Mutating a helical minibinder against a CENP-V/GFA domain-containing protein

Target sequence: MSLDNRPVFAGGCQCGAVRFRIEGALGHASICHCRMCQKAFGAFYAPLVNVGSAELAWTRREPNRFRSSNAALRGFCAECGTPLTYESLDGVSLAIGAFDDPSTIAPTIQFSAEGKLPYVDRLHDLPARTTDEEMVGNPELADIRSLQHPDHDTDAEGSRP

Starting binder sequence: QYSAEKYLKFGSYLFKQVENSTGDNRKNYRELFIDVSSALAKAAKAEAIEFLKKALKETKDEKMAKAIREILRENQ

Computed backbone of the complex, before any changes:
Amino acid sequence: MSLDNRPVFAGGCQCGAVRFRIEGALGHASICHCRMCQKAFGAFYAPLVNVGSAELAWTRREPNRFRSSNAALRGFCAECGTPLTYESLDGVSLAIGAFDDPSTIAPTIQFSAEGKLPYVDRLHDLPARTTDEEMVGNPELADIRSLQHPDHDTDAEGSRP
Amino acid sequence: QYSAEKYLKFGSYLFKQVENSTGDNRKNYRELFIDVSSALAKAAKAEAIEFLKKALKETKDEKMAKAIREILRENQ
């Protein structure tokens, strides 16, 4: 029996139609503030991790791609819209939020910092409420049921073992 | 870091993706391959010609072959 100590990661889109598996050490994780990343993620910035020398495999459907620039493609789930990949001269990167456990993949560098929205540095100062606190005035929230794929692999589809 | 090495590595990746994709993904990979190859030809002409001649011999995609022949014609 060989000893295999390489890390393994998995993830995919919200609906589970697109899933991936990564074997090996990931490259650098980053935040990009450029306008293309903001538009592609519909967000303040894009959190990405480079696959590096690790092996990426699509374990279900592959993402659909569009040309983001003359040097890059962006992949997304055609069923639910989840942004998933950025493929460029610097290799393949994956959206950190698409990993089943994104908490283990902290960004270590920011790119295109001149594009950072001015309020991003003060997000931690905003008033915050937990879901439980919010439900005090909005009890109907307890009836909301997620339709997302679970944060782990399943046999064939997200709702089936 | 801008270099011929990065263009060649990415171009080779894109070539493989064109050959292994279908539908809209194949089209998008092919279009990016063309853009990357044209940039490589401007930055490192001899390396681009060598790469593209190999790609032309190996491709099974007729639209790719046509595009490669055009880039080669423009750079010789």
């Amino acid at each position: 029996m060989s000893l295999d100590n390489r890390p393994v990661f998995a993830g995919g889109c919200q609906c589970g139609a697109v899933r991936f598996r990564i074997e090996g050490a990931l490259g650098h994780a980053s935040i990009c503030h450029c306008r293309m990343c903001q538009k592609a993620f519909g967000a303040f910035y894009a959190p990405l991790v480079n696959v590096g020398s690790a092996e990426l495999a699509w374990t279900r459907r592959e993402p659909n791609r569009f040309r983001s620039s003359n040097a890059a493609l962006r992949g997304f789930c055609a069923e639910c819209g989840t942004p998933l990949t950025y493929e460029s001269l610097d290799g393949v990167s994956l959206a950190i939020g698409a990993f089943d456990d994104p908490s283990t993949i902290a960004p270590t560098i920011q790119f295109s910092a001149e594009g950072k929205l001015p309020y991003v540095d003060r997000l931690h100062d905003l008033p915050a409420r937990t879901t439980d606190e919010e439900m005090v005035g909005n009890p109907e929230l307890a009836d909301i049921r997620s339709l997302q794929h679970p944060d782990h692999d399943t046999d064939a589809e997200g709702s089936r073992p | 870091q801008y270099s011929a090495e990065k263009y060649l590595k990415f171009g080779s990746y894109l070539f493989k993706q064109v050959e292994n994709s279908t539908g809209d993904n194949r089209k998008n990979y092919r279009e990016l391959f063309i853009d990357v190859s044209s940039a490589l030809a401007k930055a490192a002409k001899a390396e681009a010609i060598e790469f593209l001649k190999k790609a032309l011999k190996e491709t099974k995609d007729e639209k790719m072959a046509k595009a490669i022949r055009e880039i080669l014609r423009e750079n010789q």

The target is a CENP-V/GFA domain-containing protein, and the site is a patch of strands and loops covering E62 to R67, S69 to L73, E87 to D90, and V92. The 76-residue binder faces it with its first two helices. All structures and binding outcomes here come from computation, and none has been measured. Every mutation is in the binder, and each variant is built on and compared with the current lead, initially the starting design.

F10R changes a helix 1 phenylalanine that rests against target residues E87, S88 and L89. The mutation is predicted to render the binder much less potent. No reliable bound pose emerges, so there are no new contacts to read, but a flexible, charged side chain is probably a poor substitute for a nonpolar ring beside the target's L89.

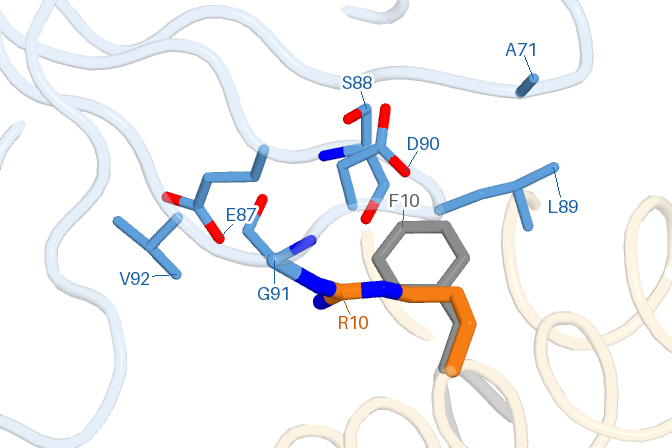
F10R near target E87, S88 and L89, with the old side chain in gray, the new one in orange and target residues in blue. The close-ups each come from a single predicted structure, whose polar contacts are dashed; some don't hold up in repeat predictions, and the text doesn't count them.

F10Y adds a hydroxyl to the same ring. Relative to the current lead, predicted binding deteriorates sharply, and again the model cannot place the binder with confidence. The spot may lack room for the hydroxyl, or a partner to offset the cost of burying it.

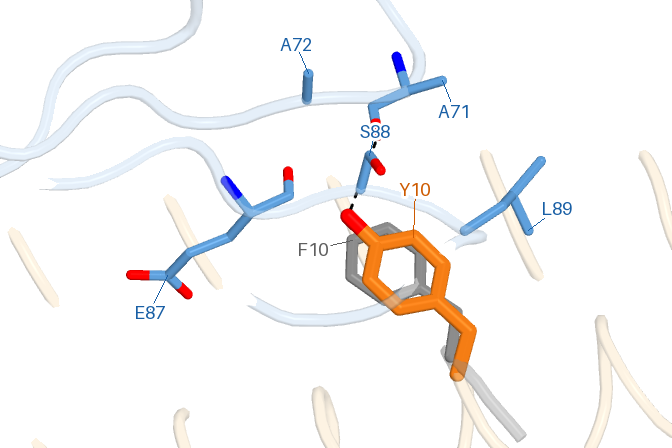
F10Y with target A71, A72, E87, S88 and L89.

Y13W replaces a helix 1 tyrosine that hydrogen bonds to target E87 and lies against E87 and V92. The model expects binding to fall. Tryptophan touches both residues but loses the hydrogen bond, suggesting that the tyrosine hydroxyl supplies something a bigger ring cannot.

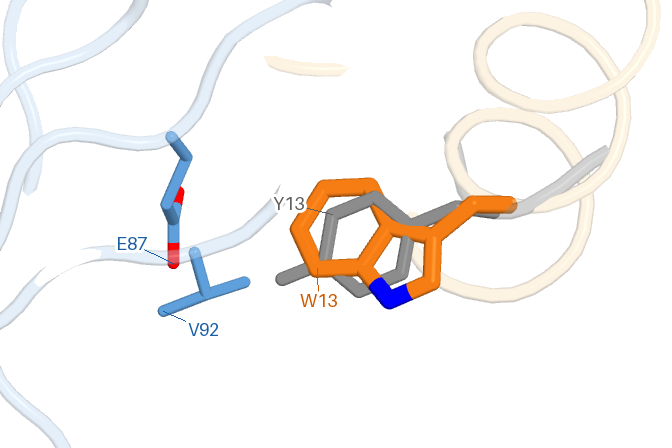
Y13W with target E87 and V92.

E31D shortens a helix 2 glutamate that leans on target R67 and forms a salt bridge with it. In the prediction, this leaves the binder about as potent as before. Aspartate stays in contact with R67 without the salt bridge, so that particular charge pair looks dispensable, perhaps because binder D35 also pairs with R67. The lead keeps E31.

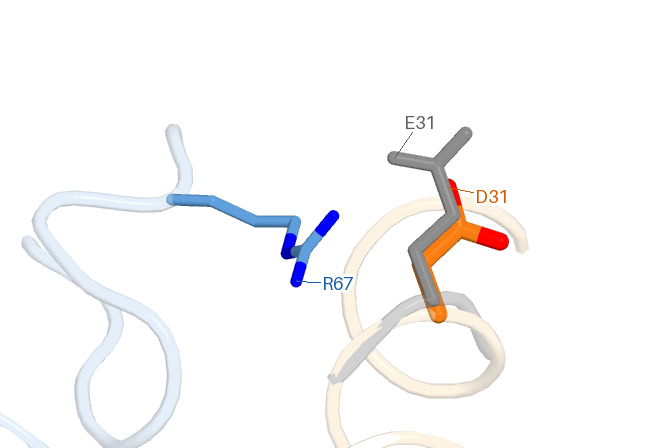
E31D beside target R67.

Y13R puts a positive charge in place of the tyrosine that contacts target E87 and V92. Compared with the lead, modelled binding deteriorates severely, with no dependable pose. Arginine could in principle pair with E87, but the position seems to need tyrosine's particular combination of ring and hydroxyl.

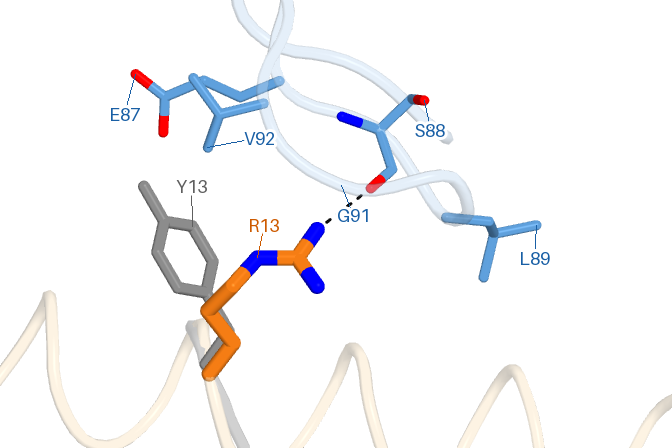
Y13R with target E87, S88, L89, G91 and V92.

F10M swaps the ring lying on target E87, S88 and L89 for a flexible nonpolar chain. Here the model expects binding to drop. Methionine holds on to S88 and L89 but loses E87. Staying nonpolar apparently preserves the pose, while phenylalanine's flat shape covers the surface better.

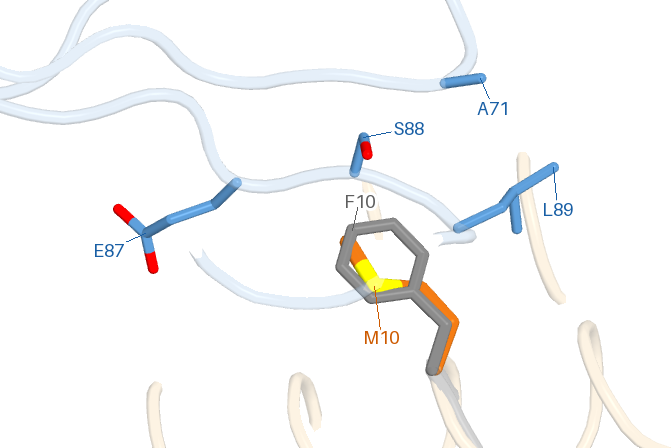
F10M with target A71, E87, S88 and L89.

S21H alters a serine in the loop between helices 1 and 2 that has no consistent contact with the target. It is predicted to make the binder more potent. Histidine hydrogen bonds to target E62, although binder Y13 stops packing against target E87. The longer polar side chain likely helps by reaching a partner that serine could not. This variant becomes the current lead.

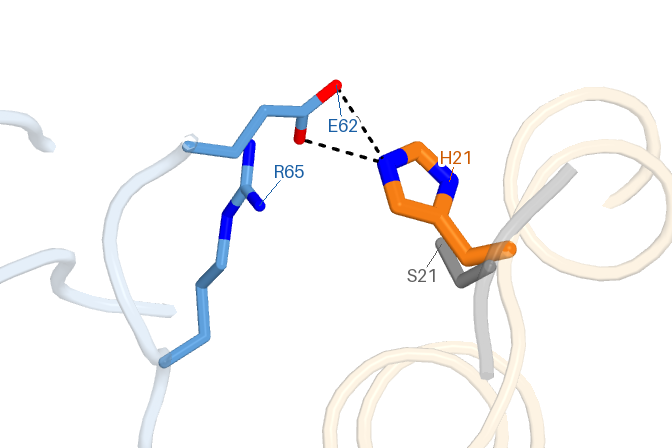
S21H with target E62 and R65.

N25S shortens a helix 2 asparagine that hydrogen bonds to the backbone of target P63 and R65. Against the new lead, predicted binding deteriorates badly. Serine makes a hydrogen bond to R65 but none to P63. Elsewhere, binder H21 settles against target E62 and binder Y13 loses target V92. Asparagine's amide can donate and accept hydrogen bonds along an exposed stretch of backbone, and a short hydroxyl probably cannot span the same distance.

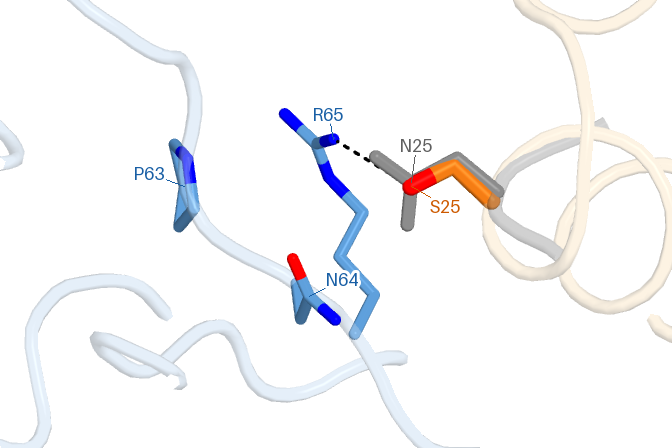
N25S with target P63, N64 and R65.

L32E puts an acid in place of a helix 2 leucine that sits against target N70, A71, A72 and L73. The model expects binding to rise. Glutamate keeps all that packing, adds a salt bridge to target R67, and hydrogen bonds to the backbone of A71 and A72. Binder F10 also picks up target A71, Y13 regains its packing on target E87, and H21 rests against target E62.

The likely explanation is that this apparently nonpolar spot also offers backbone NH groups and a nearby positive charge. Glutamate's methylenes can do the packing while its carboxylate serves those polar partners. The current lead is now S21H/L32E.

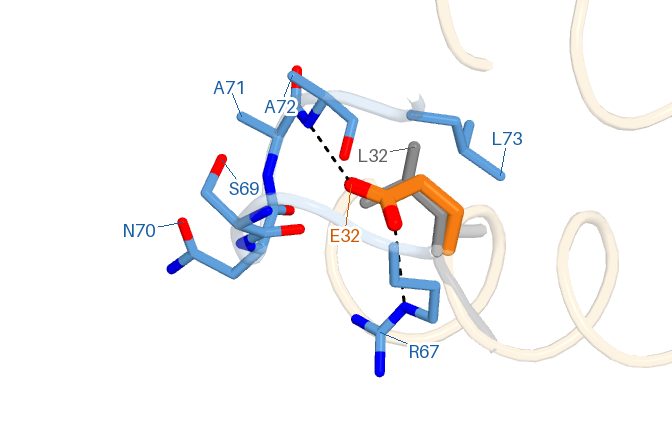
L32E with target R67 and S69 through L73.

D35H replaces a helix 2 aspartate that forms a salt bridge with target R67 and touches N70. The computed result is a less potent binder. Histidine lies against R67 with neither the salt bridge nor the N70 contact, and binder E32 loses its packing on target A72. A small acid seems to suit this spot, both for its charge and for leaving E32 undisturbed.

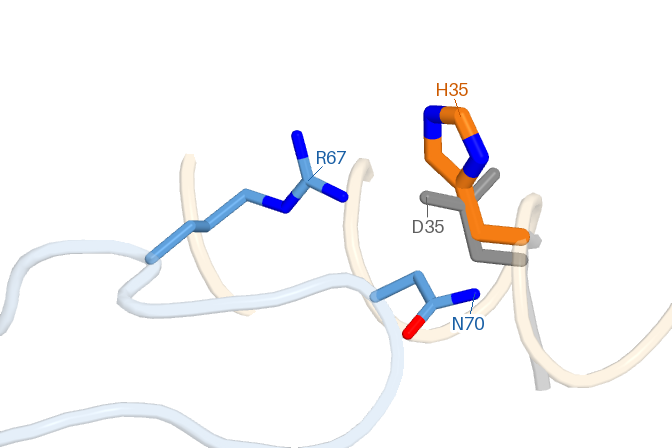
D35H with target R67 and N70.

Y29H changes a helix 2 tyrosine that hydrogen bonds to target R65 and E87 while packing against both and L73. Relative to the lead, predicted binding weakens. Histidine still touches R65 and L73 and hydrogen bonds to E87, but the hydrogen bond to R65 and the packing on E87 are gone. The smaller ring is probably too short to engage both charged residues fully.

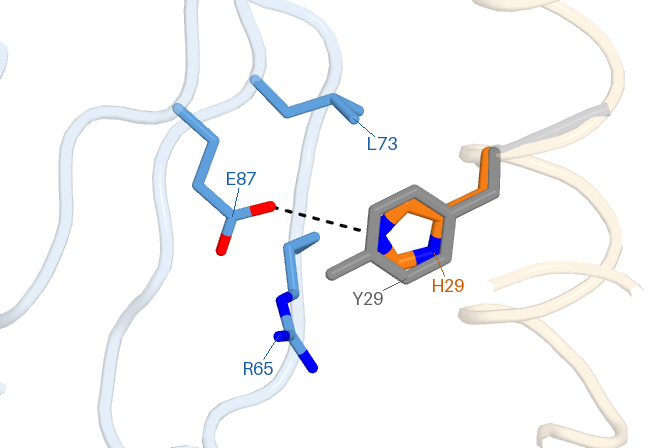
Y29H with target R65, L73 and E87.

N25I puts a branched nonpolar side chain where asparagine bonds to the target's P63 and R65 backbone. The model expects binding to fall steeply. Isoleucine only brushes against target N64, and binder H21 loses its packing on target E62. Together with the serine result, this points to a need for the amide's specific hydrogen bonds.

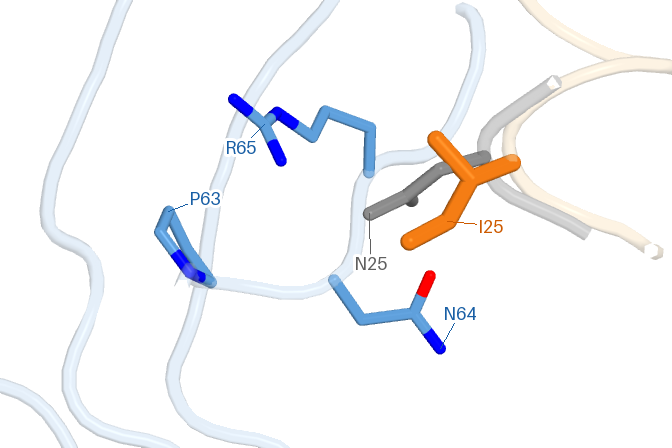
N25I with target P63, N64 and R65.

K6F replaces the helix 1 lysine that forms a salt bridge with target D90. It is predicted to render the binder less potent. Phenylalanine hardly reaches target L89 or D90. Binder Y2 now contacts D90 and hydrogen bonds to it, but this apparently does not make up for the lost charge pair.

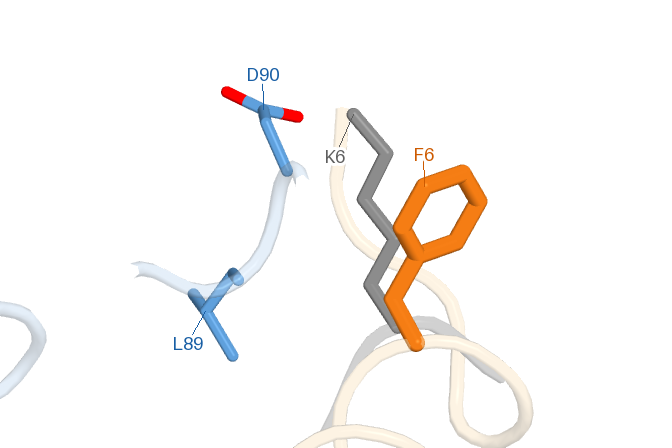
K6F with target L89 and D90.

Y7N changes a helix 1 tyrosine that rests on target L89. Compared with the lead, modelled binding declines. Asparagine only grazes L89, and although binder K6 now touches that leucine, binder F10 loses target A71. A small polar side chain probably gives L89 too little cover and may support F10 less well.

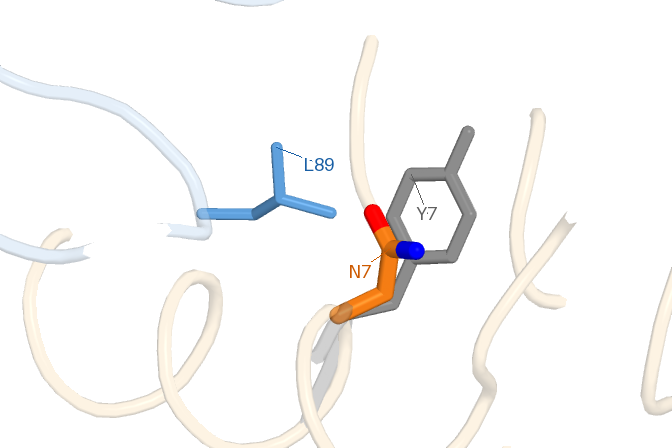
Y7N beside target L89.

D35F places a nonpolar ring where aspartate pairs with target R67 and touches N70. The model expects a large drop in binding. Phenylalanine contacts both residues, but the salt bridge is lost and binder E32 no longer packs against target A71 or A72. As with histidine, losing the charge and unsettling E32 are plausible causes, and the greater disturbance here may explain the greater penalty.

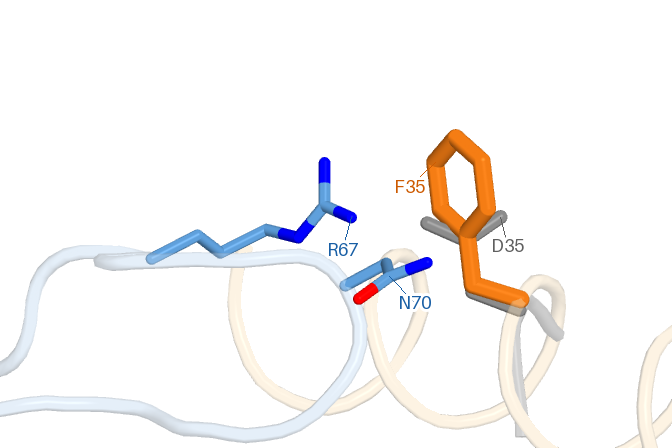
D35F with target R67 and N70.

E32D takes one methylene out of the glutamate that pairs with target R67, packs along N70 to L73 and bonds to the A71 and A72 backbone. The prediction is a far less potent binder. Aspartate keeps the salt bridge, the L73 contact and the A72 hydrogen bond, and it lies against R67. However, it loses the A71 hydrogen bond and the packing on N70 to A72, and binder V36 touches target A71 instead. Since the charge is unchanged, reach into this loop is the likely difference.

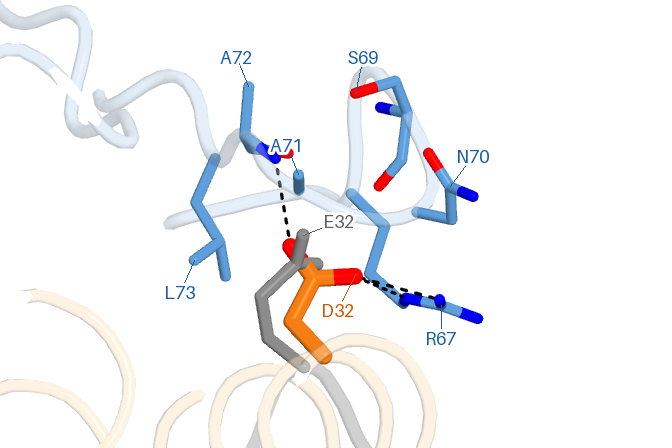
E32D with target R67 and S69 through L73.

Y29M substitutes methionine for the tyrosine that links target R65 and E87 and covers L73. Relative to the lead, predicted binding deteriorates. Only the packing against R65 survives. As with histidine, the replacement seems unable to match a long ring tipped with a hydroxyl.

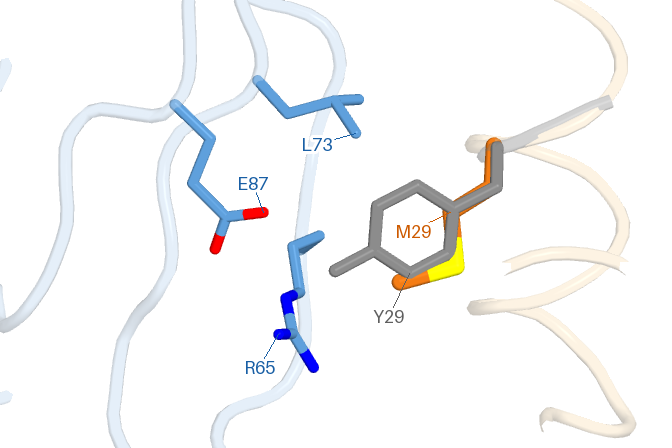
Y29M with target R65, L73 and E87.

The best design overall is S21H/L32E, which has a confidently modelled interface and is predicted to bind far better than the starting design.

Final binder sequence: QYSAEKYLKFGSYLFKQVENHTGDNRKNYREEFIDVSSALAKAAKAEAIEFLKKALKETKDEKMAKAIREILRENQ

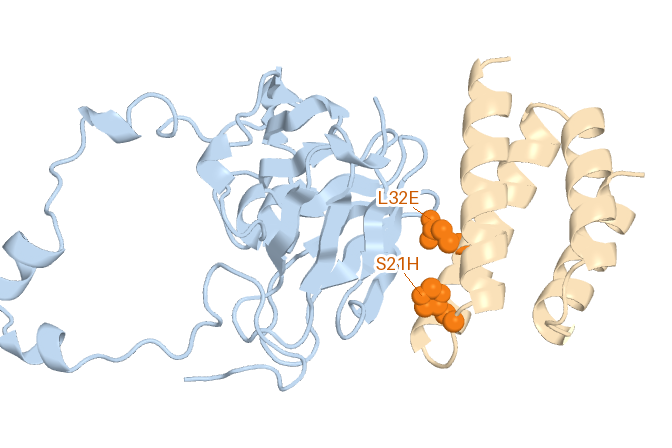
The whole final complex, with the target in pale blue, the binder in pale orange and the S21H/L32E side chains as orange spheres.

On helix 1 of the binder, the predictions favor phenylalanine at 10 against target A71 and E87 to L89, and tyrosine at 13 to bond with target E87 and cover V92. They also prefer a large ring at 7 over target L89 and a positive charge at 6 for target D90. In the binder's loop, histidine at 21 usefully reaches target E62.

On helix 2, they favor asparagine at 25 for the target's P63 and R65 backbone, and tyrosine at 29 between target R65 and E87. Position 32 does best with glutamate, long enough to meet both target R67 and the A71 and A72 backbone, and 35 with aspartate for R67. Position 31 tolerates either acid, while binder N28, which contacts target R65 and R67, remains untested.

The changes the predictions most strongly advise against are arginine at binder position 10 or 13, a hydroxyl on the ring at 10, serine or isoleucine at 25, a shortened acid at 32 and a bulky nonpolar ring at 35. Overall, this target appears to reward side chains whose length and polar groups match a specific partner, including its own exposed backbone, more than it rewards added hydrophobic bulk.